Target, glutamyl-tRNA amidotransferase (possibly a single domain of it): MELITTIDSDIKEAMLARDAARLRGLRSIKAALLLAKTEEGASGTISPETELKVLQKLAKQRKESAEIYREQQRPDLEQTETEELEVIESYLPKQMDPAELEAEIKKIIESSGAASMKDMGRVMGQASKQFAGRADGKTVSETVKRLLS

Starting antibody Fv: VH: EVQLQESGPSLVKPSQTLSLTCSVTGDSITDGGWSWIRKFPGNKLEYMGYIDDEGNSYYHPSLKSRISITRDTSKNQYYLQLNSVTTEDTATYYCASYLGSVWGAGTTVTVSS VL: DIVLTQSPATLSVTPGDSVSLSCRASQSVSNHLHWYQQKSHESPRLLIKYRSLSASGIPSRFSGSGSGTDFTLSINSVETEDFGMYFCQQRKDNIYTFGGGTKLEIK

Backbone model:
Amino acid sequence: MELITTIDSDIKEAMLARDAARLRGLRSIKAALLLAKTEEGASGTISPETELKVLQKLAKQRKESAEIYREQQRPDLEQTETEELEVIESYLPKQMDPAELEAEIKKIIESSGAASMKDMGRVMGQASKQFAGRADGKTVSETVKRLLS
Amino acid sequence: EVQLQESGPSLVKPSQTLSLTCSVTGDSITDGGWSWIRKFPGNKLEYMGYIDDEGNSYYHPSLKSRISITRDTSKNQYYLQLNSVTTEDTATYYCASYLGSVWGAGTTVTVSS
Amino acid sequence: DIVLTQSPATLSVTPGDSVSLSCRASQSVSNHLHWYQQKSHESPRLLIKYRSLSASGIPSRFSGSGSGTDFTLSINSVETEDFGMYFCQQRKDNIYTFGGGTKLEIK
Repeated sequence: MELITTIDSDIKEAMLARDAARLRGLRSIKAALLLAKTEEGASGTISPETELKVLQKLAKQRKESAEIYREQQRPDLEQTETEELEVIESYLPKQMDPAELEAEIKKIIESSGAASMKDMGRVMGQASKQFAGRADGKTVSETVKRLLS
Repeated sequence: EVQLQESGPSLVKPSQTLSLTCSVTGDSITDGGWSWIRKFPGNKLEYMGYIDDEGNSYYHPSLKSRISITRDTSKNQYYLQLNSVTTEDTATYYCASYLGSVWGAGTTVTVSS
Repeated sequence: DIVLTQSPATLSVTPGDSVSLSCRASQSVSNHLHWYQQKSHESPRLLIKYRSLSASGIPSRFSGSGSGTDFTLSINSVETEDFGMYFCQQRKDNIYTFGGGTKLEIK
């Protein structure tokens, strides 16, 4: 709810500034939030947790598309995806770097008493809560898996 | 190429109204937002306000009682009017695009009796 | 009112040095923090928009970072053309304010 209000205001600002790349990113966020609002039901509100998931999904899609275009040697299309990604990421919390992520996962493993892959679910549950919005879920799971194996 | 140019008096007496014009070429003033900014002696900048693409104006609260920003779309110009000036309004006045991607050269206005 | 405090007020450096200029907001401005440069006898120009995005034509040695209330403009390997004033600007609720500026000067 508050995010979509912020996005609407930021769209108007981007129009006043004539910022085409920012407009594209903001409009994609608005479209995804409207879709999520419809899926949440008749209340017309979406939770902060759902807002975060929407942003994370959009960012992941742009990262994946940019990598594909880079591999296809299409820097023009890669640039479009990267521009939109930067807009989307500006609404996400600061991302953890790999060294910071590994260190924090080690702390979770130690504090929880986890010792093996049998504990994967428990460690992932705590990591997901602690790192919400600051780390890619695939990267977290791969790191936990590596540290427990 | 978008260009902005300020014009108006370089000297205004205290208690009078300061009136400035910004002439815009290379773009339509209905296709974005347009700002007035001033720089005081001592290198301090003040954002005065802007006019949006629909002609609505927004002002810094400290100036709201005496500022007016308007436009004439047929001349592709927008205007600053600052009432009841004092010597503390002596500054270089700039017009600029909304976020400041393009600026005028500035015009120095002295308020002095 | 949102106050932007820039520090230091003056920064003396030798060309080739790397520097950081600070802008601190009295309350959160999210990513709506912009950086401008003004050289002597010139109009301001936009350097960095929305905290970290380069404006068109700005050399890559300029970068922005920070969030919320604390923002930094970094200049990697200062060139002689970079000396002048640097201002941050914020916008919240259609109210724009500038910081007091940092003067970057030759040592």

Heavy- and light-chain residues carry the prefixes H: and L:, target residues have none, and numbering is sequential along each chain. All structures and binding effects are predictions from modelled interfaces, not measurements.

The site comprises a helical stretch bearing D10, E13, L16, A17 and R22, the loop residues R18 and D19, and a second helical patch at E86 and S90. In the starting design, H:D52, H:D53 and H:Y98 surround L16, whose backbone hydrogen-bonds to that of H:G33. H:Y98 also lies against E13 and A17. R18 forms a salt bridge with H:D27 and a hydrogen bond with the backbone of H:D31.

In the light chain, L:H32 hydrogen-bonds to D10 and E13, L:R91 pairs with E13, and the framework residue L:K49 pairs with D19. L:Y50 rests against E13 and R22, L:L53 leans on E86, and L:N31 hydrogen-bonds to S90. Each mutant is built on the current lead, initially this design, and compared with it.

L:L53P leaves the modelled interaction essentially unchanged. The CDR-L2 leucine lies against E86, whereas proline only grazes it. A hydrocarbon side chain offers little to a carboxylate, which may be why the contact is dispensable. The mutation is not kept.

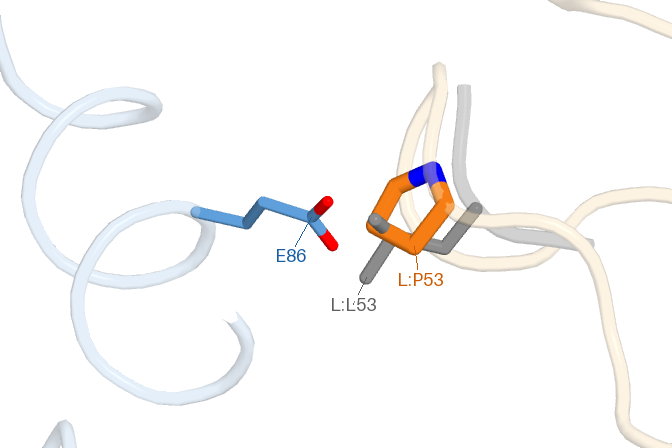
L:L53P is shown beside E86, with the old side chain in gray, the new one in orange and target residues in blue. These views use one predicted model apiece and draw its polar contacts as dashes; the discussion ignores those that don't recur across predictions.

With L:K49N, the modelled interaction gets weaker. The long, cationic lysine reaches D19, but the short, neutral asparagine has no stable contact with the target. L:H32 also loses its hydrogen bond to E13, while L:N31 gains one to the S90 backbone. Withdrawal from D19 plausibly contributes to the decline, and the lysine stays.

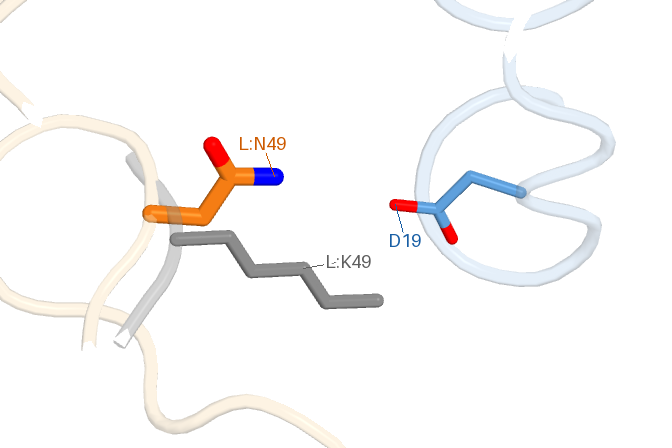
L:K49N is shown with target residue D19.

H:D31W+H:D53G+L:R91Q is computed to be unfavorable. In CDR-H1, tryptophan lies against R18 in place of the backbone hydrogen bond, and H:D27 and H:W34 also close against that arginine. Glycine in CDR-H2 gives up the contact with L16. In CDR-L3, glutamine still touches E13 but makes a neutral hydrogen bond instead of a salt bridge. The extra contact around R18 apparently fails to compensate, although no single mutation can be blamed. None is retained.

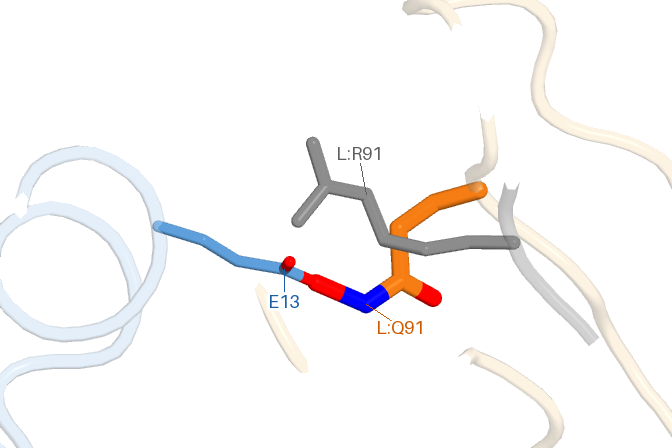
L:R91Q is shown with target residue E13.

H:D31W+H:G32M+L:Y50K is expected to hurt binding. Tryptophan again trades the backbone hydrogen bond for side-chain contact with R18. Methionine reaches A17 and R18, where glycine only skirted M15, L16 and R18. The lysine in CDR-L2 forms salt bridges with D10 and E13, but it also sits against R22, bringing like charges together. Meanwhile, L:H32 loses its hydrogen bonds to both acids, and H:Y98 comes away from E13. The lysine may be displacing existing partners rather than adding to them, though the bulkier CDR-H1 could also be responsible. The current lead stands.

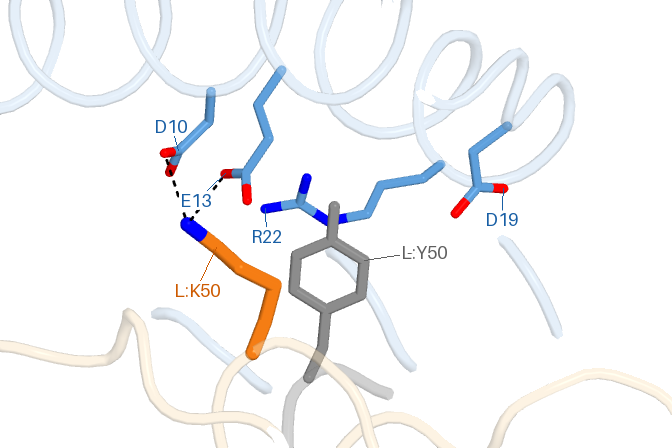
L:Y50K is shown with D10, E13, D19 and R22 of the target.

L:K49H is computed to be about neutral. Histidine keeps only a marginal contact with D19 in place of the salt bridge, and E13 loses its bonds to L:H32 and L:R91. In exchange, L:N31 engages the S90 backbone and Y91, and L:R51 hydrogen-bonds to the E89 backbone. These gains may offset the losses. The D19 salt bridge thus appears replaceable, so its loss alone does not explain the asparagine result. The histidine is not adopted.

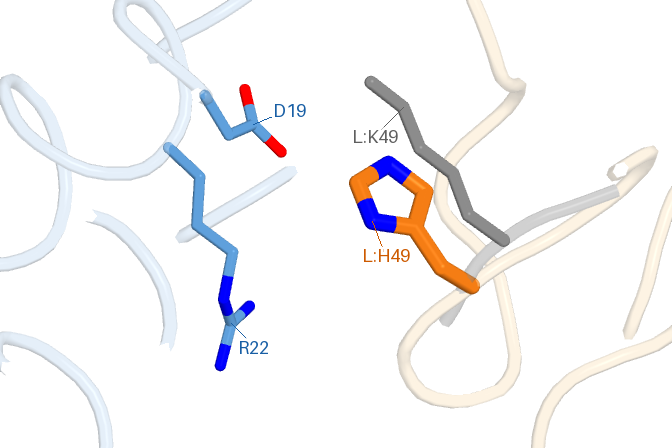
L:K49H is shown with D19 and R22 of the target.

For H:G32A+H:Y50H+L:K49N, the modelled interaction gets much weaker. Alanine adds contact with R18, but the H:D31 backbone no longer bonds to it. Histidine in CDR-H2 loses the tyrosine's faint contact with L16. Asparagine once more abandons D19, and L:H32 releases E13. The same gains around E89, S90 and Y91 appear as with L:K49H, yet do not rescue this mutant. Since L:K49N is unfavorable alone, it probably accounts for part of the drop, but the contacts do not explain its full size. All three mutations are discarded.

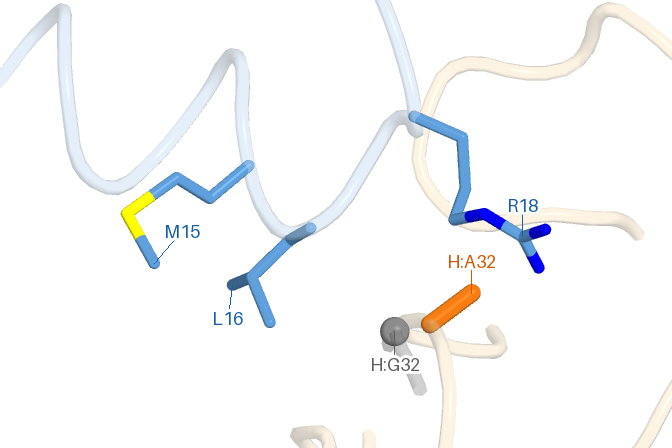
H:G32A is shown with M15, L16 and R18 of the target.

H:D31Y+H:G32A+H:G33V is computed to be strongly unfavorable. The complex cannot be modelled reliably, so no new contacts can be assigned. The original segment holds R18 and L16 through its backbone, and glycines allow both a close approach and unusual backbone angles. A branched valine at H:33 could obstruct the bond to L16, but that is an inference from three simultaneous changes. The mutant is set aside.

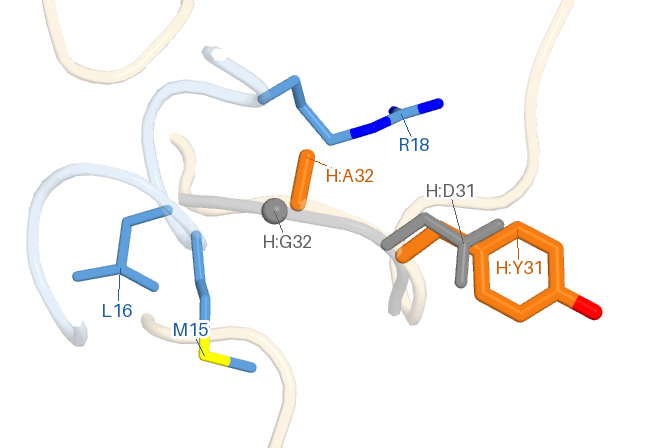
H:D31Y and H:G32A are shown near M15, L16 and R18, with the mutant laid onto the earlier design's pose.

L:R91M makes no appreciable difference to predicted binding. Arginine lies against E13 and forms a salt bridge with it, whereas the uncharged methionine scarcely reaches it. This ion pair seems to contribute little overall, perhaps because E13 has other partners. The current lead keeps its arginine.

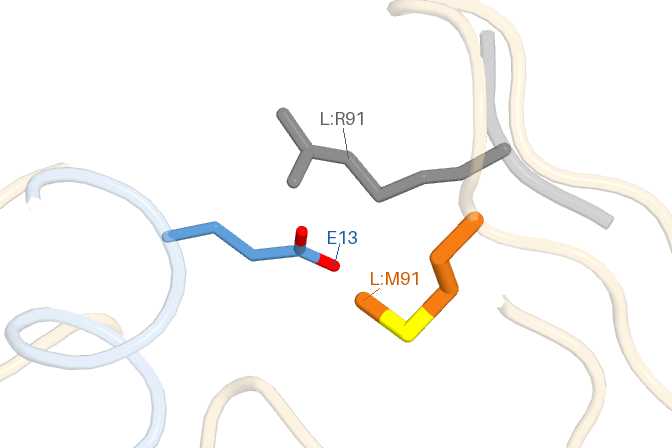
L:R91M is shown with target residue E13.

After H:Y58H, the modelled interaction is much the same. Neither tyrosine nor histidine at this CDR-H2 position makes a lasting contact with the target, consistent with a place outside the working interface. The mutation is not carried forward.

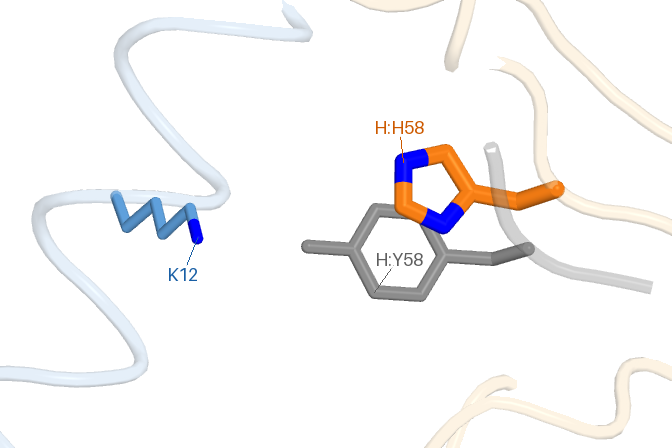
H:Y58H is shown with target residue K12.

H:G32A+L:H32R+L:L53T is expected to help binding. In CDR-L1, arginine converts the histidine's hydrogen bonds with D10 and E13 into salt bridges and adds a hydrogen bond to S9. A long, positively charged side chain suits these acids, which lie about one helical turn apart. Alanine settles against R18, and threonine only brushes E86. Elsewhere, H:D53 gains a salt bridge with K12, while the H:D31 bond to R18 and the L:R91 salt bridge to E13 disappear. The arginine is a plausible source of the gain but is not tested alone. This triple mutant becomes the current lead.

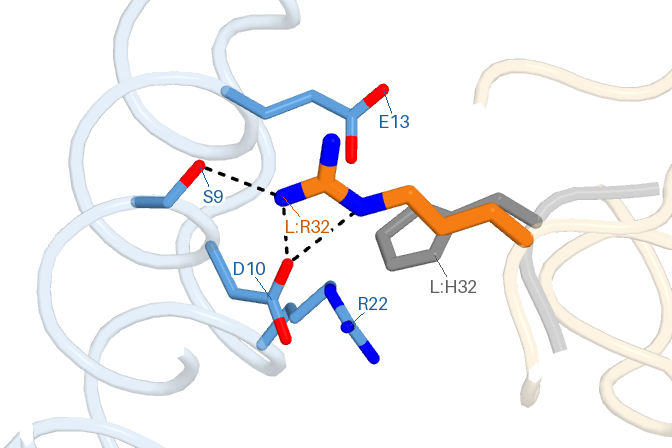
L:H32R is shown with S9, D10, E13 and R22 of the target.

H:Y98H is predicted neither to help nor to hurt appreciably. The CDR-H3 tyrosine covers E13, L16 and A17. The smaller histidine ring leaves A17 but stays against the other two and hydrogen-bonds to E13. L:Y96 also bonds to E13, as L:R32 and L:Y50 lose their hold on it. Further away, L:N31 meets Y91 and L:R51 bonds to the L92 backbone. The contacts seem to be redistributed with little net effect, and tyrosine is retained.

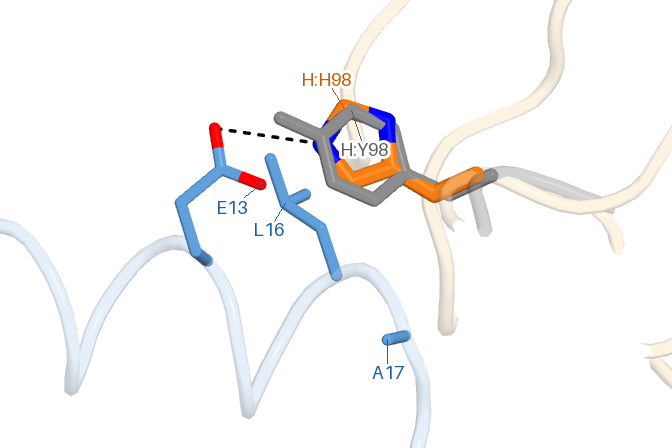
H:Y98H is shown with E13, L16 and A17 of the target.

The modelled interaction gets weaker with H:Y50I+H:Y98N+L:Y50W. Isoleucine loses the slight contact with L16, and asparagine keeps L16 but gives up E13 and A17. Tryptophan preserves the contacts with E13 and R22, extends to A14 and hydrogen-bonds to D19, while L:Y96 gains a bond to E13. Because histidine is tolerated at H:98, losing the ring there is a reasonable suspect, although either of the other mutations could contribute. The current lead is unchanged.

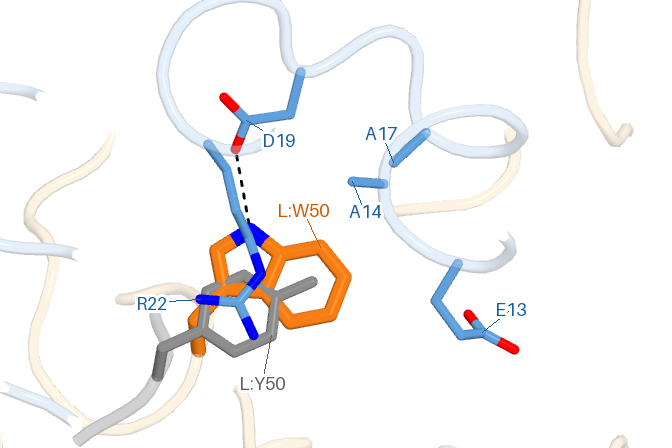
L:Y50W is shown with E13, A14, A17, D19 and R22 of the target.

The reversion H:A32G is computed to have no clear effect. Without the methyl group against R18, the residue returns to glancing contacts with M15, L16 and R18. H:D53 releases K12 and L16, but H:D31 moves against R18, H:Y50 meets L16, and L:N31 hydrogen-bonds to Y91. The triple mutant's predicted gain therefore seems to come from its light-chain mutations, and not to require the K12 salt bridge. Alanine remains in the current lead.

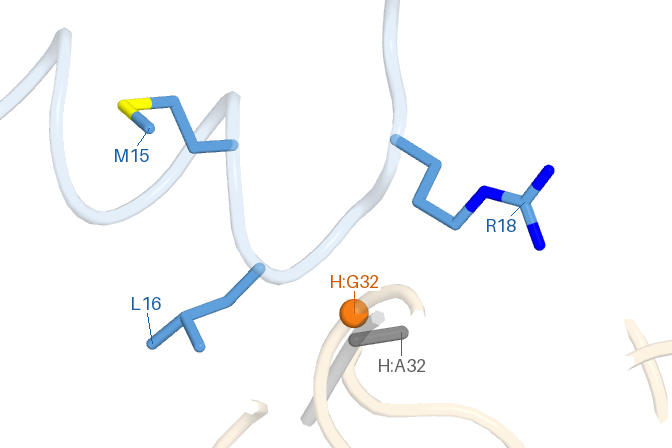
H:A32G is shown with M15, L16 and R18 of the target.

With L:N31F, the modelled interaction gets stronger. The CDR-L1 asparagine hydrogen-bonds to S90, whereas phenylalanine lies against both S90 and Y91. The gain comes even though the neighboring L:R32 loses its bonds to S9 and E13. A broad aromatic face probably suits this patch better than a small amide, burying surface beside the target's tyrosine instead of forming a bond that competes with water. This mutant becomes the current lead.

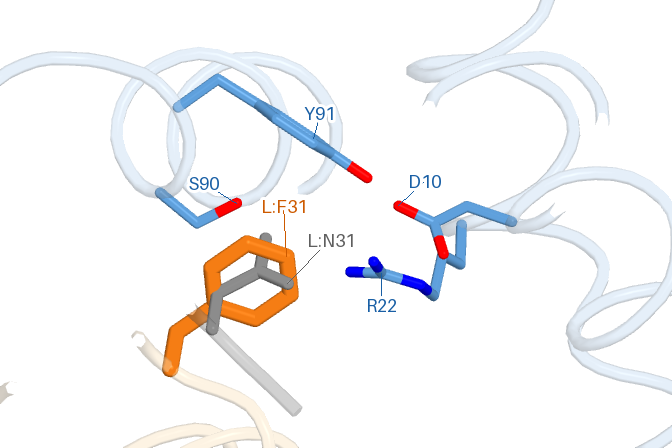
L:N31F is shown with D10, R22, S90 and Y91 of the target.

H:L99I leaves predicted binding about where it was. In CDR-H3, isoleucine sits more snugly against A17 than leucine does, but this small nonpolar contact apparently adds little. The leucine is kept.

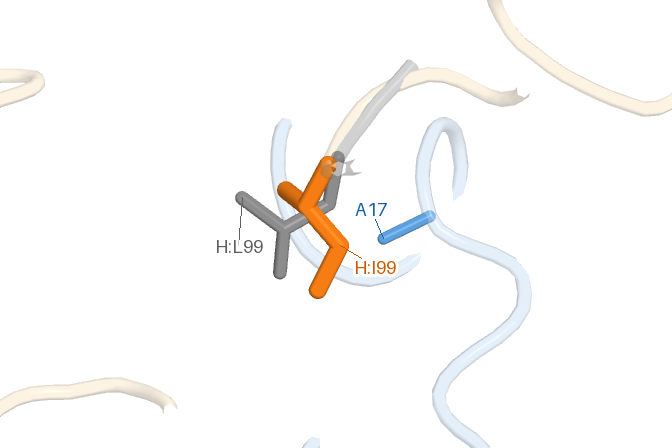
H:L99I is shown with target residue A17.

The best design overall carries H:G32A+L:N31F+L:H32R+L:L53T. Its interface is modelled with confidence, and its predicted interaction is much stronger than that of the starting design.

Final antibody Fv: VH: EVQLQESGPSLVKPSQTLSLTCSVTGDSITDAGWSWIRKFPGNKLEYMGYIDDEGNSYYHPSLKSRISITRDTSKNQYYLQLNSVTTEDTATYYCASYLGSVWGAGTTVTVSS VL: DIVLTQSPATLSVTPGDSVSLSCRASQSVSFRLHWYQQKSHESPRLLIKYRSTSASGIPSRFSGSGSGTDFTLSINSVETEDFGMYFCQQRKDNIYTFGGGTKLEIK

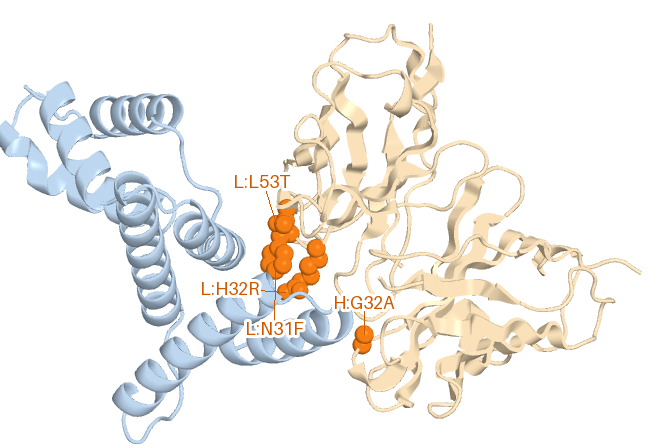
The final complex is shown with the target in pale blue, the binder in pale orange and the side chains that differ from the start as orange spheres.

For this target, the predictions favor an aromatic residue at L:31 against S90 and Y91, the one gain traced to a single mutation. They also favor arginine at L:32 together with threonine at L:53. In the final model the arginine pairs with D10 despite the like charge of R22 nearby, and the threonine hydrogen-bonds to E86, but their contributions are not separated.

The rest of the modelled interface centers on L16 and R18. L16 is held by the H:G33 backbone, H:D52, H:D53 and a ring at H:98, either tyrosine or histidine. R18 meets the acidic H:D27 and a small residue at H:32, where alanine and glycine serve similarly. L:Y50 covers R22, H:D53 pairs with K12, and L:K49 pairs with D19, although histidine is tolerated at L:49. The substitutions tried singly at L:91, H:58 and H:99 offer no predicted advantage.

The predictions most directly disfavor asparagine at L:49. They also argue against bulky residues across H:31 to H:33, removal of the H:53 side chain or the H:98 ring, and replacement of either H:Y50 or L:Y50, though these cautions rest only on combined mutations.